The target is small ubiquitin-related modifier (SUMO).

Target sequence: MSEEKPKEGVKTENDHINLKVAGQDGSVVQFKIKRHTPLSKLMKAYCERQGLSMRQIRFRFDGQPINETDTPAQLEMEDEDTIDVFQQQTGGAASRGTVLHPALAVEW

Starting antibody Fv, numbered sequentially along each chain: VH: EVQLVESGGGLVQPGGSLRLSCAASGFYFGTADMHWVRQAPGQGLEWVAYIRVAIGITSYADSVKGRFTISADTSKNTAYLQMNSLRAEDTAVYYCARAPPIVEVDGEDMWIYYWGQGTLVTVSS VL: DIQMTQSPSSLSASVGDRVTITCRASQSIYDYLAWYQQKPGKAPKLLIYSASTLQSGVPSRFSGSRSGTDFTLTISSLQPEDFATYYCQQYDYSSNSMTFGQGTKVEIK

Predicted complex (target, then binder):
């Protein structure tokens, strides 16, 4: 079992931000990520947790696709910002934008 | 408003079985992390079982492994605790609990924000 | 398995006193620790998560801190409504399991 000795103590909020990942079904998963960590790591963790493959879904911030190497700092994300998740569309326009399902209003 | 309502508690003899239900509302159940936590009379809190509903991963306290089974039915927004081979030491109030995690790149933290009111299980001759 | 040792098991204090409750983890758990308050006949209520973050709606007289594997809940000025039992809790991601401390009963003199 490895351990880490934090020299800075427990207050390192400047290194991390909290992001919400919102599905069209109204689900929300919260992530804590360093500002300079590639968002591809968050996306992979989300897929593993939800039982999804990266080919099944798309991630967007402010309506724009998130690239593999984008970081929270590069996209100027702030604490409590939301990343939207859309199912990869094979027969419709479900990937066009913001969440259309009213269930998001229920979960918050 | 998030609500968790337990039911199914009661009096049962040692060696018997009982199934507890936790009806959930106010959140999307299909990706929830659900727990059962129990408290024997006059005693502290003891975690019992966990399910990540989205992928069906479960875990159990050593004290109940092999005897208890946690499950979920997304069509009914309900989690269950099937308790078999019950013993006197299983007597407790059983709480259903929802613990939305904070996920980190290499792990996650989880604490219980939403608790049900509990259902009493008494195992007695 | 991670063990949590909570102390004291009980204490008596007067309104206005500073109260300190500790939990020690058997190994490093970073800041992955929560504190709960439970009043008789009620479900527990979350006070603090991530060792030191105060849950919304919880009075600011409650605070949490960490030094290595030792975690502390402090009530800076005890109020009559703080008469309760307090529990710490950790979550072990590697086994998807939780562990609670044994509890500390706070009684008002």
């Amino acid at each position: 079992m490895s351990e880490e000795k934090p020299k800075e103590g427990v207050k390192t909020e400047n290194d991390h931000i909290n992001l919400k990942v919102a599905g069209q079904d109204g689900s929300v998963v919260q992530f804590k990520i360093k500002r300079h960590t590639p968002l591809s790591k968050l996306m992979k963790a989300y897929c593993e947790r939800q039982g999804l493959s990266m080919r099944q879904i798309r991630f967007r911030f402010d309506g724009q696709p998130i690239n593999e190497t984008d970081t929270p700092a590069q996209l100027e994300m702030e604490d409590e910002d939301t990343i939207d998740v859309f199912q990869q569309q094979t027969g419709g326009a479900a990937s066009r934008g913001t969440v259309l399902h009213p269930a998001l209003a229920v979960e918050w | 408003e998030v609500q968790l309502v337990e039911s199914g508690g009661g009096l049962v003899q040692p060696g018997g079985s009982l199934r507890l239900s936790c009806a959930a509302s106010g959140f999307y159940f299909g990706t929830a992390d659900m727990h059962w936590v129990r408290q024997a009379p006059g005693q502290g809190l003891e975690w019992v079982a966990y399910i990540r509903v989205a992928i069906g991963i479960t875990s159990y306290a050593d004290s109940v492994k092999g005897r208890f089974t946690i499950s979920a039915d997304t069509s009914k927004n309900t989690a269950y605790l099937q308790m078999n081979s019950l013993r006197a030491e299983d007597t407790a109030v059983y709480y259903c609990a929802r613990a939305p995690p904070i996920v980190e790149v290499d792990g996650e933290d989880m604490w219980i924000y939403y608790w049900g009111q509990g259902t009493l299980v008494t195992v007695s001759s | 398995d991670i063990q949590m040792t909570q102390s004291p098991s009980s204490l008596s204090a007067s309104v206005g006193d500073r109260v300190t409750i500790t939990c020690r983890a058997s190994q490093s758990i970073y800041d992955y620790l929560a504190w709960y308050q439970q009043k008789p006949g009620k479900a527990p209520k979350l006070l603090i998560y991530s060792a030191s973050t105060l849950q919304s709606g919880v009075p600011s007289r409650f605070s949490g801190s960490r030094s290595g594997t030792d975690f502390t809940l402090t009530i800076s000025s005890l109020q009559p409504e703080d008469f309760a039992t307090y529990y710490c809790q950790q979550y072990d991601y590697s086994s998807n399991s939780m562990t609670f401390g044994q509890g500390t009963k706070v009684e008002i003199k």

All structures and binding outcomes here are computed predictions, and none is an experimental measurement.

The first mutant carries heavy V105Y, replacing a CDR-H3 valine that rests against target Ile33 and Lys41. Predicted affinity is much lower than for the starting design. The mutant cannot be placed reliably on the target, so its contacts are unknown, but tyrosine may be too large for the space valine occupies.

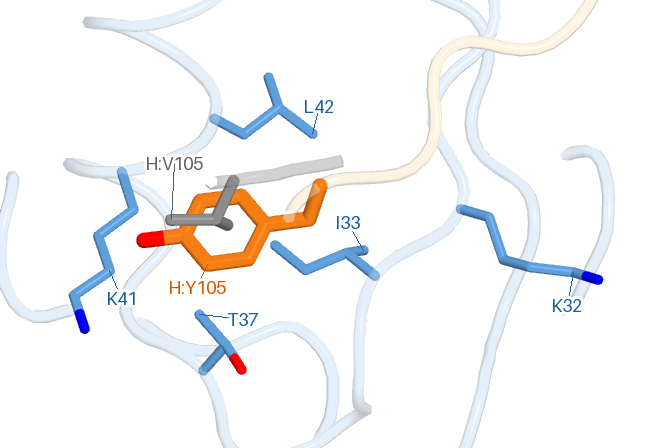
Heavy V105Y with target Lys32, Ile33, Thr37, Lys41 and Leu42, showing the old side chain in gray, the new one in orange and target residues in blue. In every panel, a dashed line is a polar contact in that particular model; the text follows the consensus of the predictions, so the two can differ.

Heavy D33E lengthens a CDR-H1 aspartate that forms a salt bridge with target Arg49. This mutant has lower predicted affinity, and its binding mode is uncertain. Because the charge is unchanged, the loss suggests that the carboxylate's exact position matters.

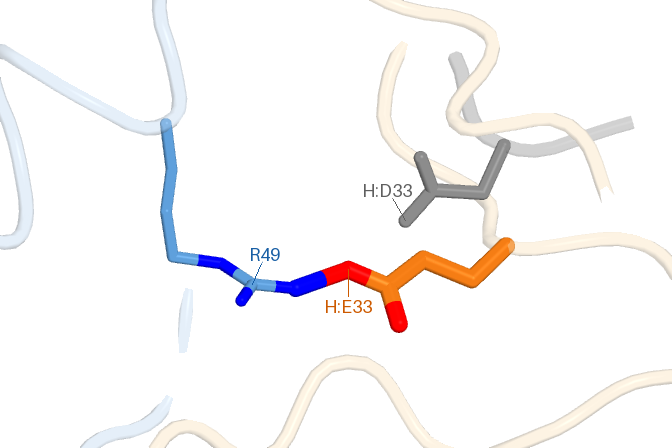
Heavy D33E beside target Arg49.

In heavy T31H, histidine replaces a CDR-H1 threonine that only grazes target Ser27 and Gln50. Predicted affinity is lower. No dependable complex emerges, although a rigid, polar ring may fit this edge of the interface poorly.

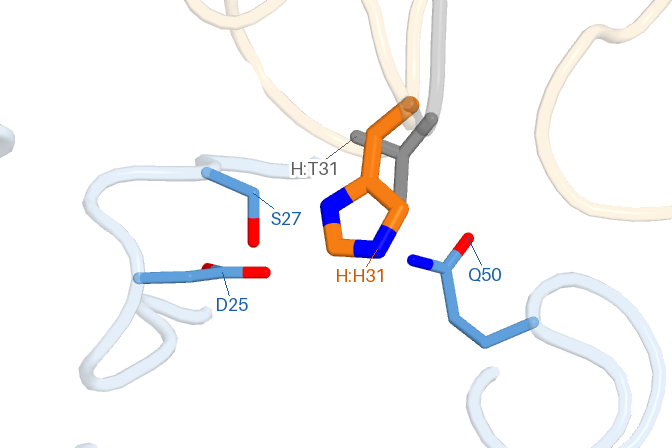
Heavy T31H, laid onto the earlier design's pose, with target Asp25, Ser27 and Gln50.

Heavy R52N removes a CDR-H2 arginine that lies against target Arg49, despite their like charges. The result is much lower predicted affinity, with no well-defined bound structure. Arginine side chains can stack when nearby carboxylates offset their charge, so this packing may be worth more than the repulsion costs.

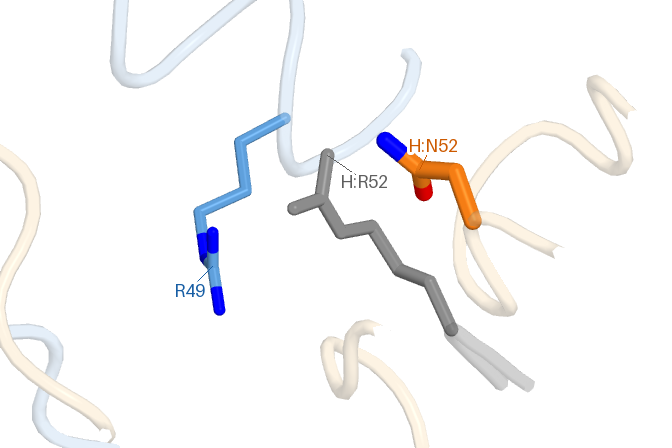
Heavy R52N beside target Arg49.

Heavy G30R adds a long, basic side chain where a CDR-H1 glycine has no lasting contact with the target. Predicted affinity is essentially unchanged, and the starting design remains the current lead. In a shifted pose, heavy Arg30 forms a salt bridge with target Asp25, heavy Tyr28 hydrogen-bonds to the backbone of target Gly26, and heavy Val105 meets target Lys32. The cost of desolvating and ordering the arginine may cancel these gains.

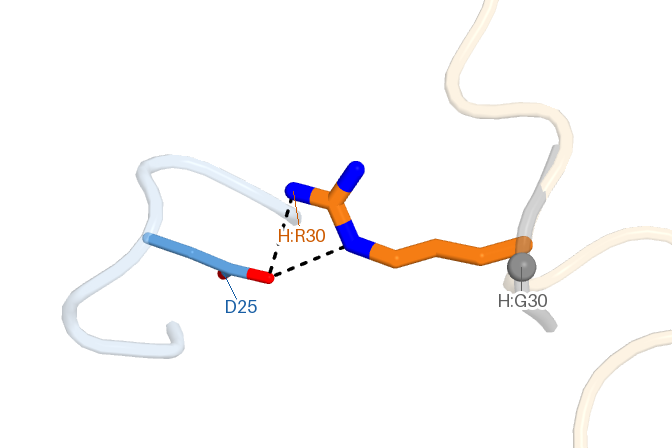
Heavy G30R with target Asp25, the old binder laid onto the new pose.

Heavy V103W enlarges a CDR-H3 valine that contacts target Phe31 and Arg49 and makes backbone hydrogen bonds with target Gln30 and Lys32. Predicted affinity is higher, and this mutant becomes the current lead. Tryptophan keeps those interactions and also reaches target Val29 and Gln50, probably covering a surface that valine leaves partly open. As the binder shifts, heavy Ala54 meets target Gln50, and heavy Pro101 gains contact with target Val29 and a backbone hydrogen bond with target Gln30. Heavy Ile102 loses contact with target Lys32.

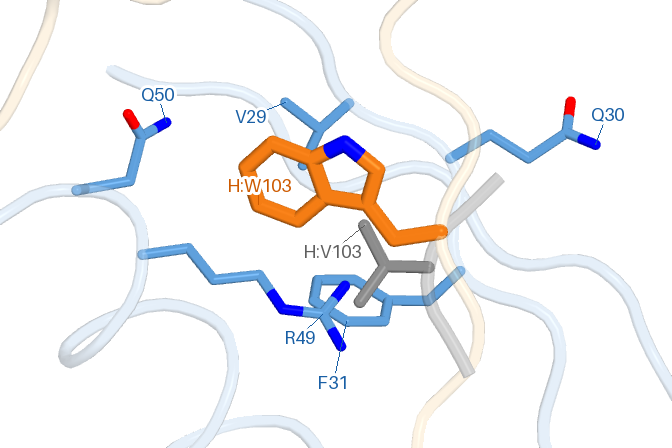
Heavy V103W among target Val29, Gln30, Phe31, Arg49 and Gln50.

Heavy Y28Q/I55V adds two replacements to the V103W design. Heavy Tyr28 in CDR-H1 lies against target Asp25 and Ser27 and hydrogen-bonds to the former, while heavy Ile55 in CDR-H2 skims target Glu48 through Gly51. For the pair, predicted affinity is much lower. Heavy Gln28 bonds instead to the backbone of target Val28, and heavy Val55 remains peripheral. The pose moves, bringing heavy Ile102 against target Phe31 and Lys32, but heavy Pro101 loses its new interactions and heavy Trp103 parts from target Gln50. Lost tyrosine packing may contribute, although the two replacements cannot be separated.

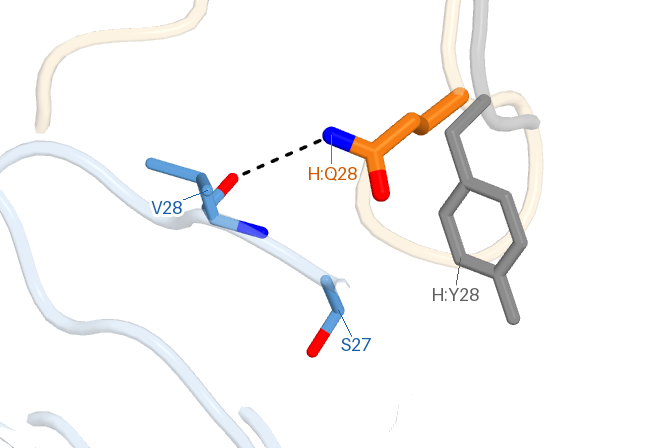
Heavy Y28Q with target Ser27 and Val28, the old binder laid onto the new pose.

Heavy I102T puts a smaller, polar residue in place of a CDR-H3 isoleucine that contacts target Gln30. Predicted affinity is lower than for the current lead, even though threonine touches target Gln30, Phe31 and Lys32. In the altered pose, heavy Thr31 trades target Gln50 for Val29 and gains a backbone hydrogen bond to target Arg49, while heavy Ile55 meets target Gln50. Packing is lost between heavy Tyr28 and target Asp25, and between heavy Pro101 and target Val29. These exchanges do not clearly explain the result, but partly burying a hydroxyl could be costly.

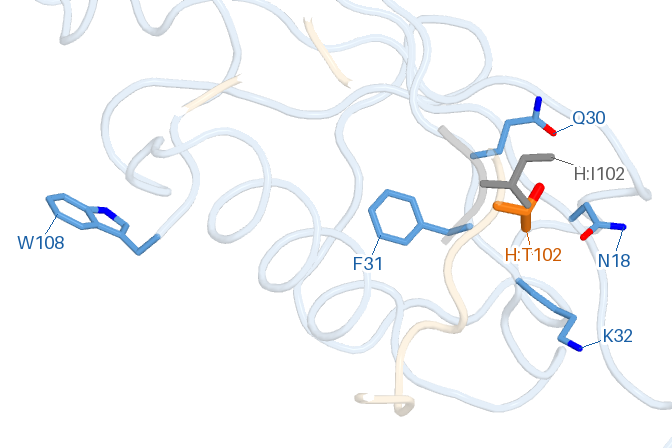
Heavy I102T with target Asn18, Gln30, Phe31, Lys32 and Trp108.

Heavy T31D introduces a negative charge where the current lead's threonine sits against target Gln50. Much lower predicted affinity follows, and the bound arrangement is unresolved. A carboxylate here may shed water without finding a compensating partner.

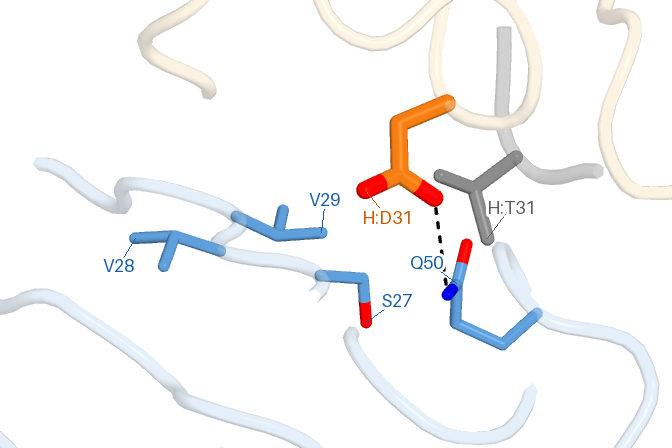
Heavy T31D near target Ser27, Val28, Val29 and Gln50.

Heavy I55N substitutes an amide for the isoleucine that lightly brushes target Glu48, Arg49, Gln50 and Gly51. Predicted affinity is much lower, and no reliable pose is found. Such marginal contacts hardly account for so large a loss, though a nonpolar residue may help support CDR-H2 beside the end of the target helix.

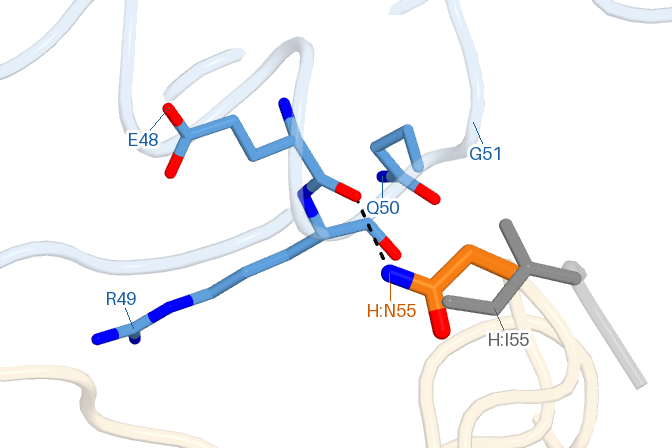
Heavy I55N alongside target Glu48, Arg49, Gln50 and Gly51.

Heavy P100S/I102V changes two CDR-H3 residues, a proline touching target Trp108 and the isoleucine touching target Gln30. Predicted affinity is higher, so both replacements join V103W in the current lead. Heavy Ser100 has no persistent target contact, whereas heavy Val102 lies along target Gln30, Phe31 and Lys32. The binder resettles, with heavy Asp109 forming a salt bridge to target Arg49, heavy Ile55 meeting target Gln50, and heavy Thr31 moving from target Gln50 to Val29. Heavy Tyr28 and Pro101 lose packing with target Asp25 and Val29, respectively. Valine reaches the same residues as threonine without a hydroxyl to bury, and serine may relax the loop, but neither replacement can be credited alone.

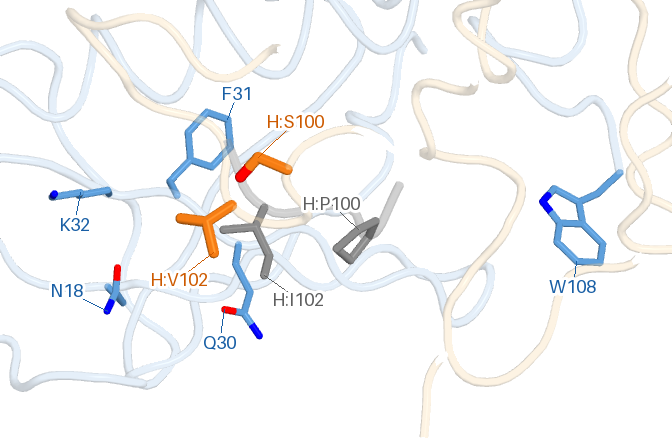
Heavy P100S/I102V with target Asn18, Gln30, Phe31, Lys32 and Trp108.

Heavy T31L replaces the threonine that now rests on target Val29. This mutant shows higher predicted affinity and becomes the current lead. Leucine settles against target Gln50, and with the change in pose heavy Tyr28 loses its hydrogen bond to target Asp25. A flexible, nonpolar side chain probably fits along the glutamine better than histidine or aspartate does, although those results come from earlier backgrounds.

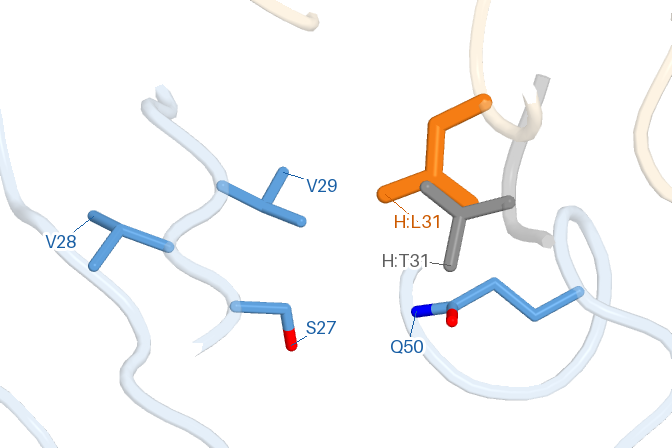
Heavy T31L near target Ser27, Val28, Val29 and Gln50.

Heavy Y28R exchanges the tyrosine, still in contact with target Ser27, for arginine. Predicted affinity is much lower, and the mutant's placement is uncertain. The aromatic ring may supply packing or loop support that a positive charge cannot replace, even with target Asp25 nearby.

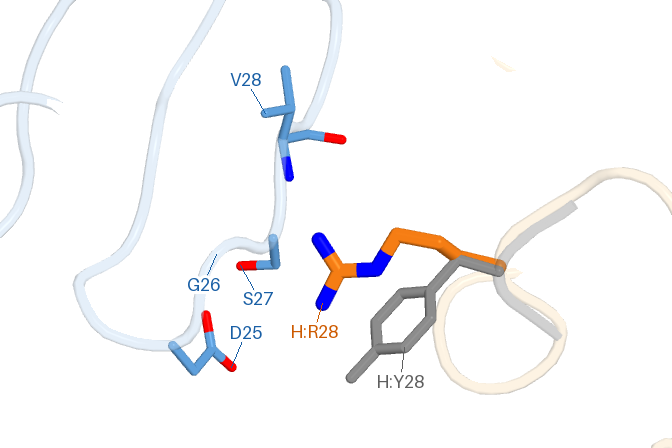
Heavy Y28R, laid onto the earlier design's pose, with target Asp25, Gly26, Ser27 and Val28.

Heavy W103I shrinks the residue that covers target Val29, Phe31 and Arg49 and pairs with the backbone of target Gln30 and Lys32. The replacement gives much lower predicted affinity. Isoleucine keeps all those partners, although the pose shifts and heavy Ile55 leaves target Gln50. Together with the valine comparison, this suggests that the broad indole fills the site more completely than a branched aliphatic group.

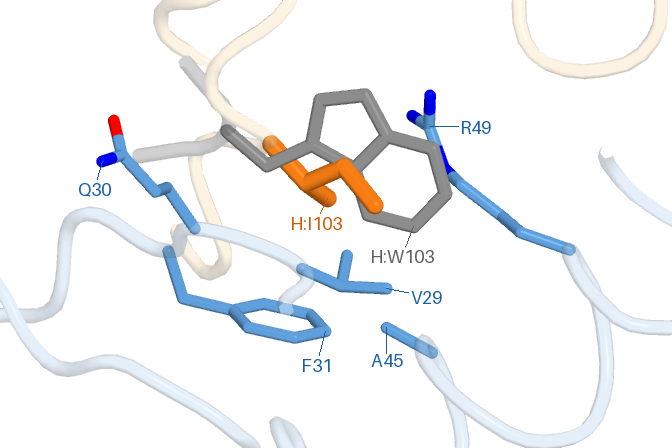
Heavy W103I with target Val29, Gln30, Phe31, Ala45 and Arg49, the old binder laid onto the new pose.

Heavy Y28R/P101I replaces both the tyrosine against target Ser27 and a CDR-H3 proline that now only brushes target Gln30. Predicted affinity is much lower than for the current lead, with no trustworthy model of the complex. Since Y28R alone causes a large predicted loss, P101I evidently does not rescue it, and its own effect is unknown.

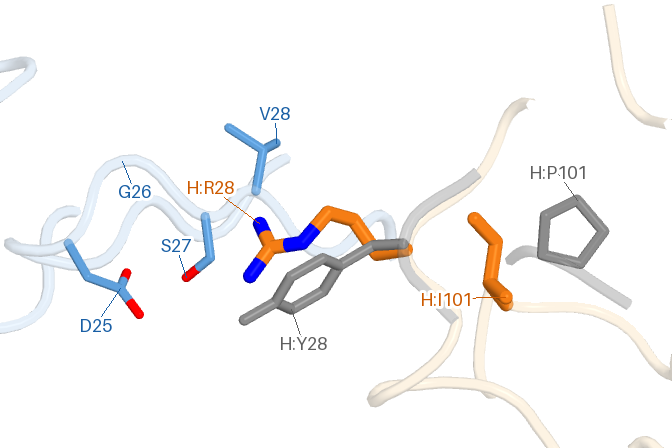
Heavy Y28R/P101I, laid onto the earlier design's pose, with target Asp25, Gly26, Ser27 and Val28.

The best design overall carries heavy T31L/P100S/I102V/V103W. Its predicted affinity is much higher than that of the starting design, and its interface is modelled with confidence.

Final sequence: VH: EVQLVESGGGLVQPGGSLRLSCAASGFYFGLADMHWVRQAPGQGLEWVAYIRVAIGITSYADSVKGRFTISADTSKNTAYLQMNSLRAEDTAVYYCARASPVWEVDGEDMWIYYWGQGTLVTVSS VL: DIQMTQSPSSLSASVGDRVTITCRASQSIYDYLAWYQQKPGKAPKLLIYSASTLQSGVPSRFSGSRSGTDFTLTISSLQPEDFATYYCQQYDYSSNSMTFGQGTKVEIK

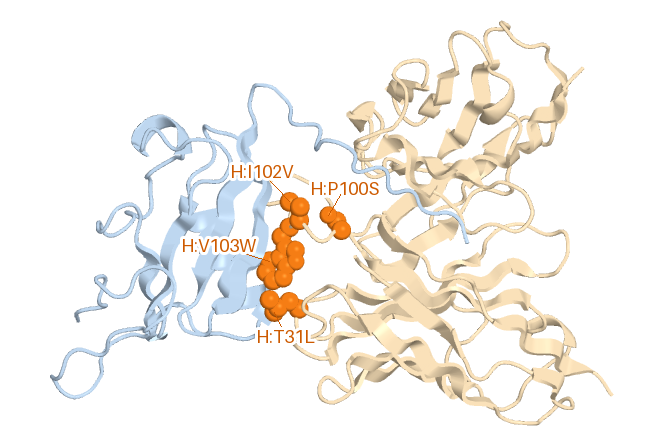
The final complex, with the target in pale blue, the binder in pale orange and side chains that differ from the start as orange spheres.

The predictions favor a binder whose CDR-H3 pairs, backbone to backbone, with the target strand from Gln30 to Lys32. Heavy position 103 prefers a large aromatic side chain over target Val29, Phe31 and Arg49. Compact nonpolar residues suit the positions on either side, with valine at heavy 105 and, in combination with heavy Ser100, at heavy 102. Around this core, the models favor leucine at heavy 31 and isoleucine at heavy 55 against target Gln50, and tyrosine at heavy 28 against target Ser27.

Acidic side chains complement the target's basic ones. Heavy Asp33 and Asp109 pair with target Arg49, against which heavy Arg52 also rests. Heavy Glu104 and Asp106 pair with target Lys32 and Lys41, respectively, and light Tyr49 hydrogen-bonds to target Lys32, although of these polar positions only heavy 33 and 52 are tested by replacement.

On the heavy chain, the predictions argue against a bulky ring at 105, a smaller aliphatic residue at 103, lengthening Asp33, changing Arg52 to asparagine or Tyr28 to arginine, and the polar replacements tried at 31, 55 and 102. Well-fitted nonpolar packing appears more useful here than an added salt bridge at the rim.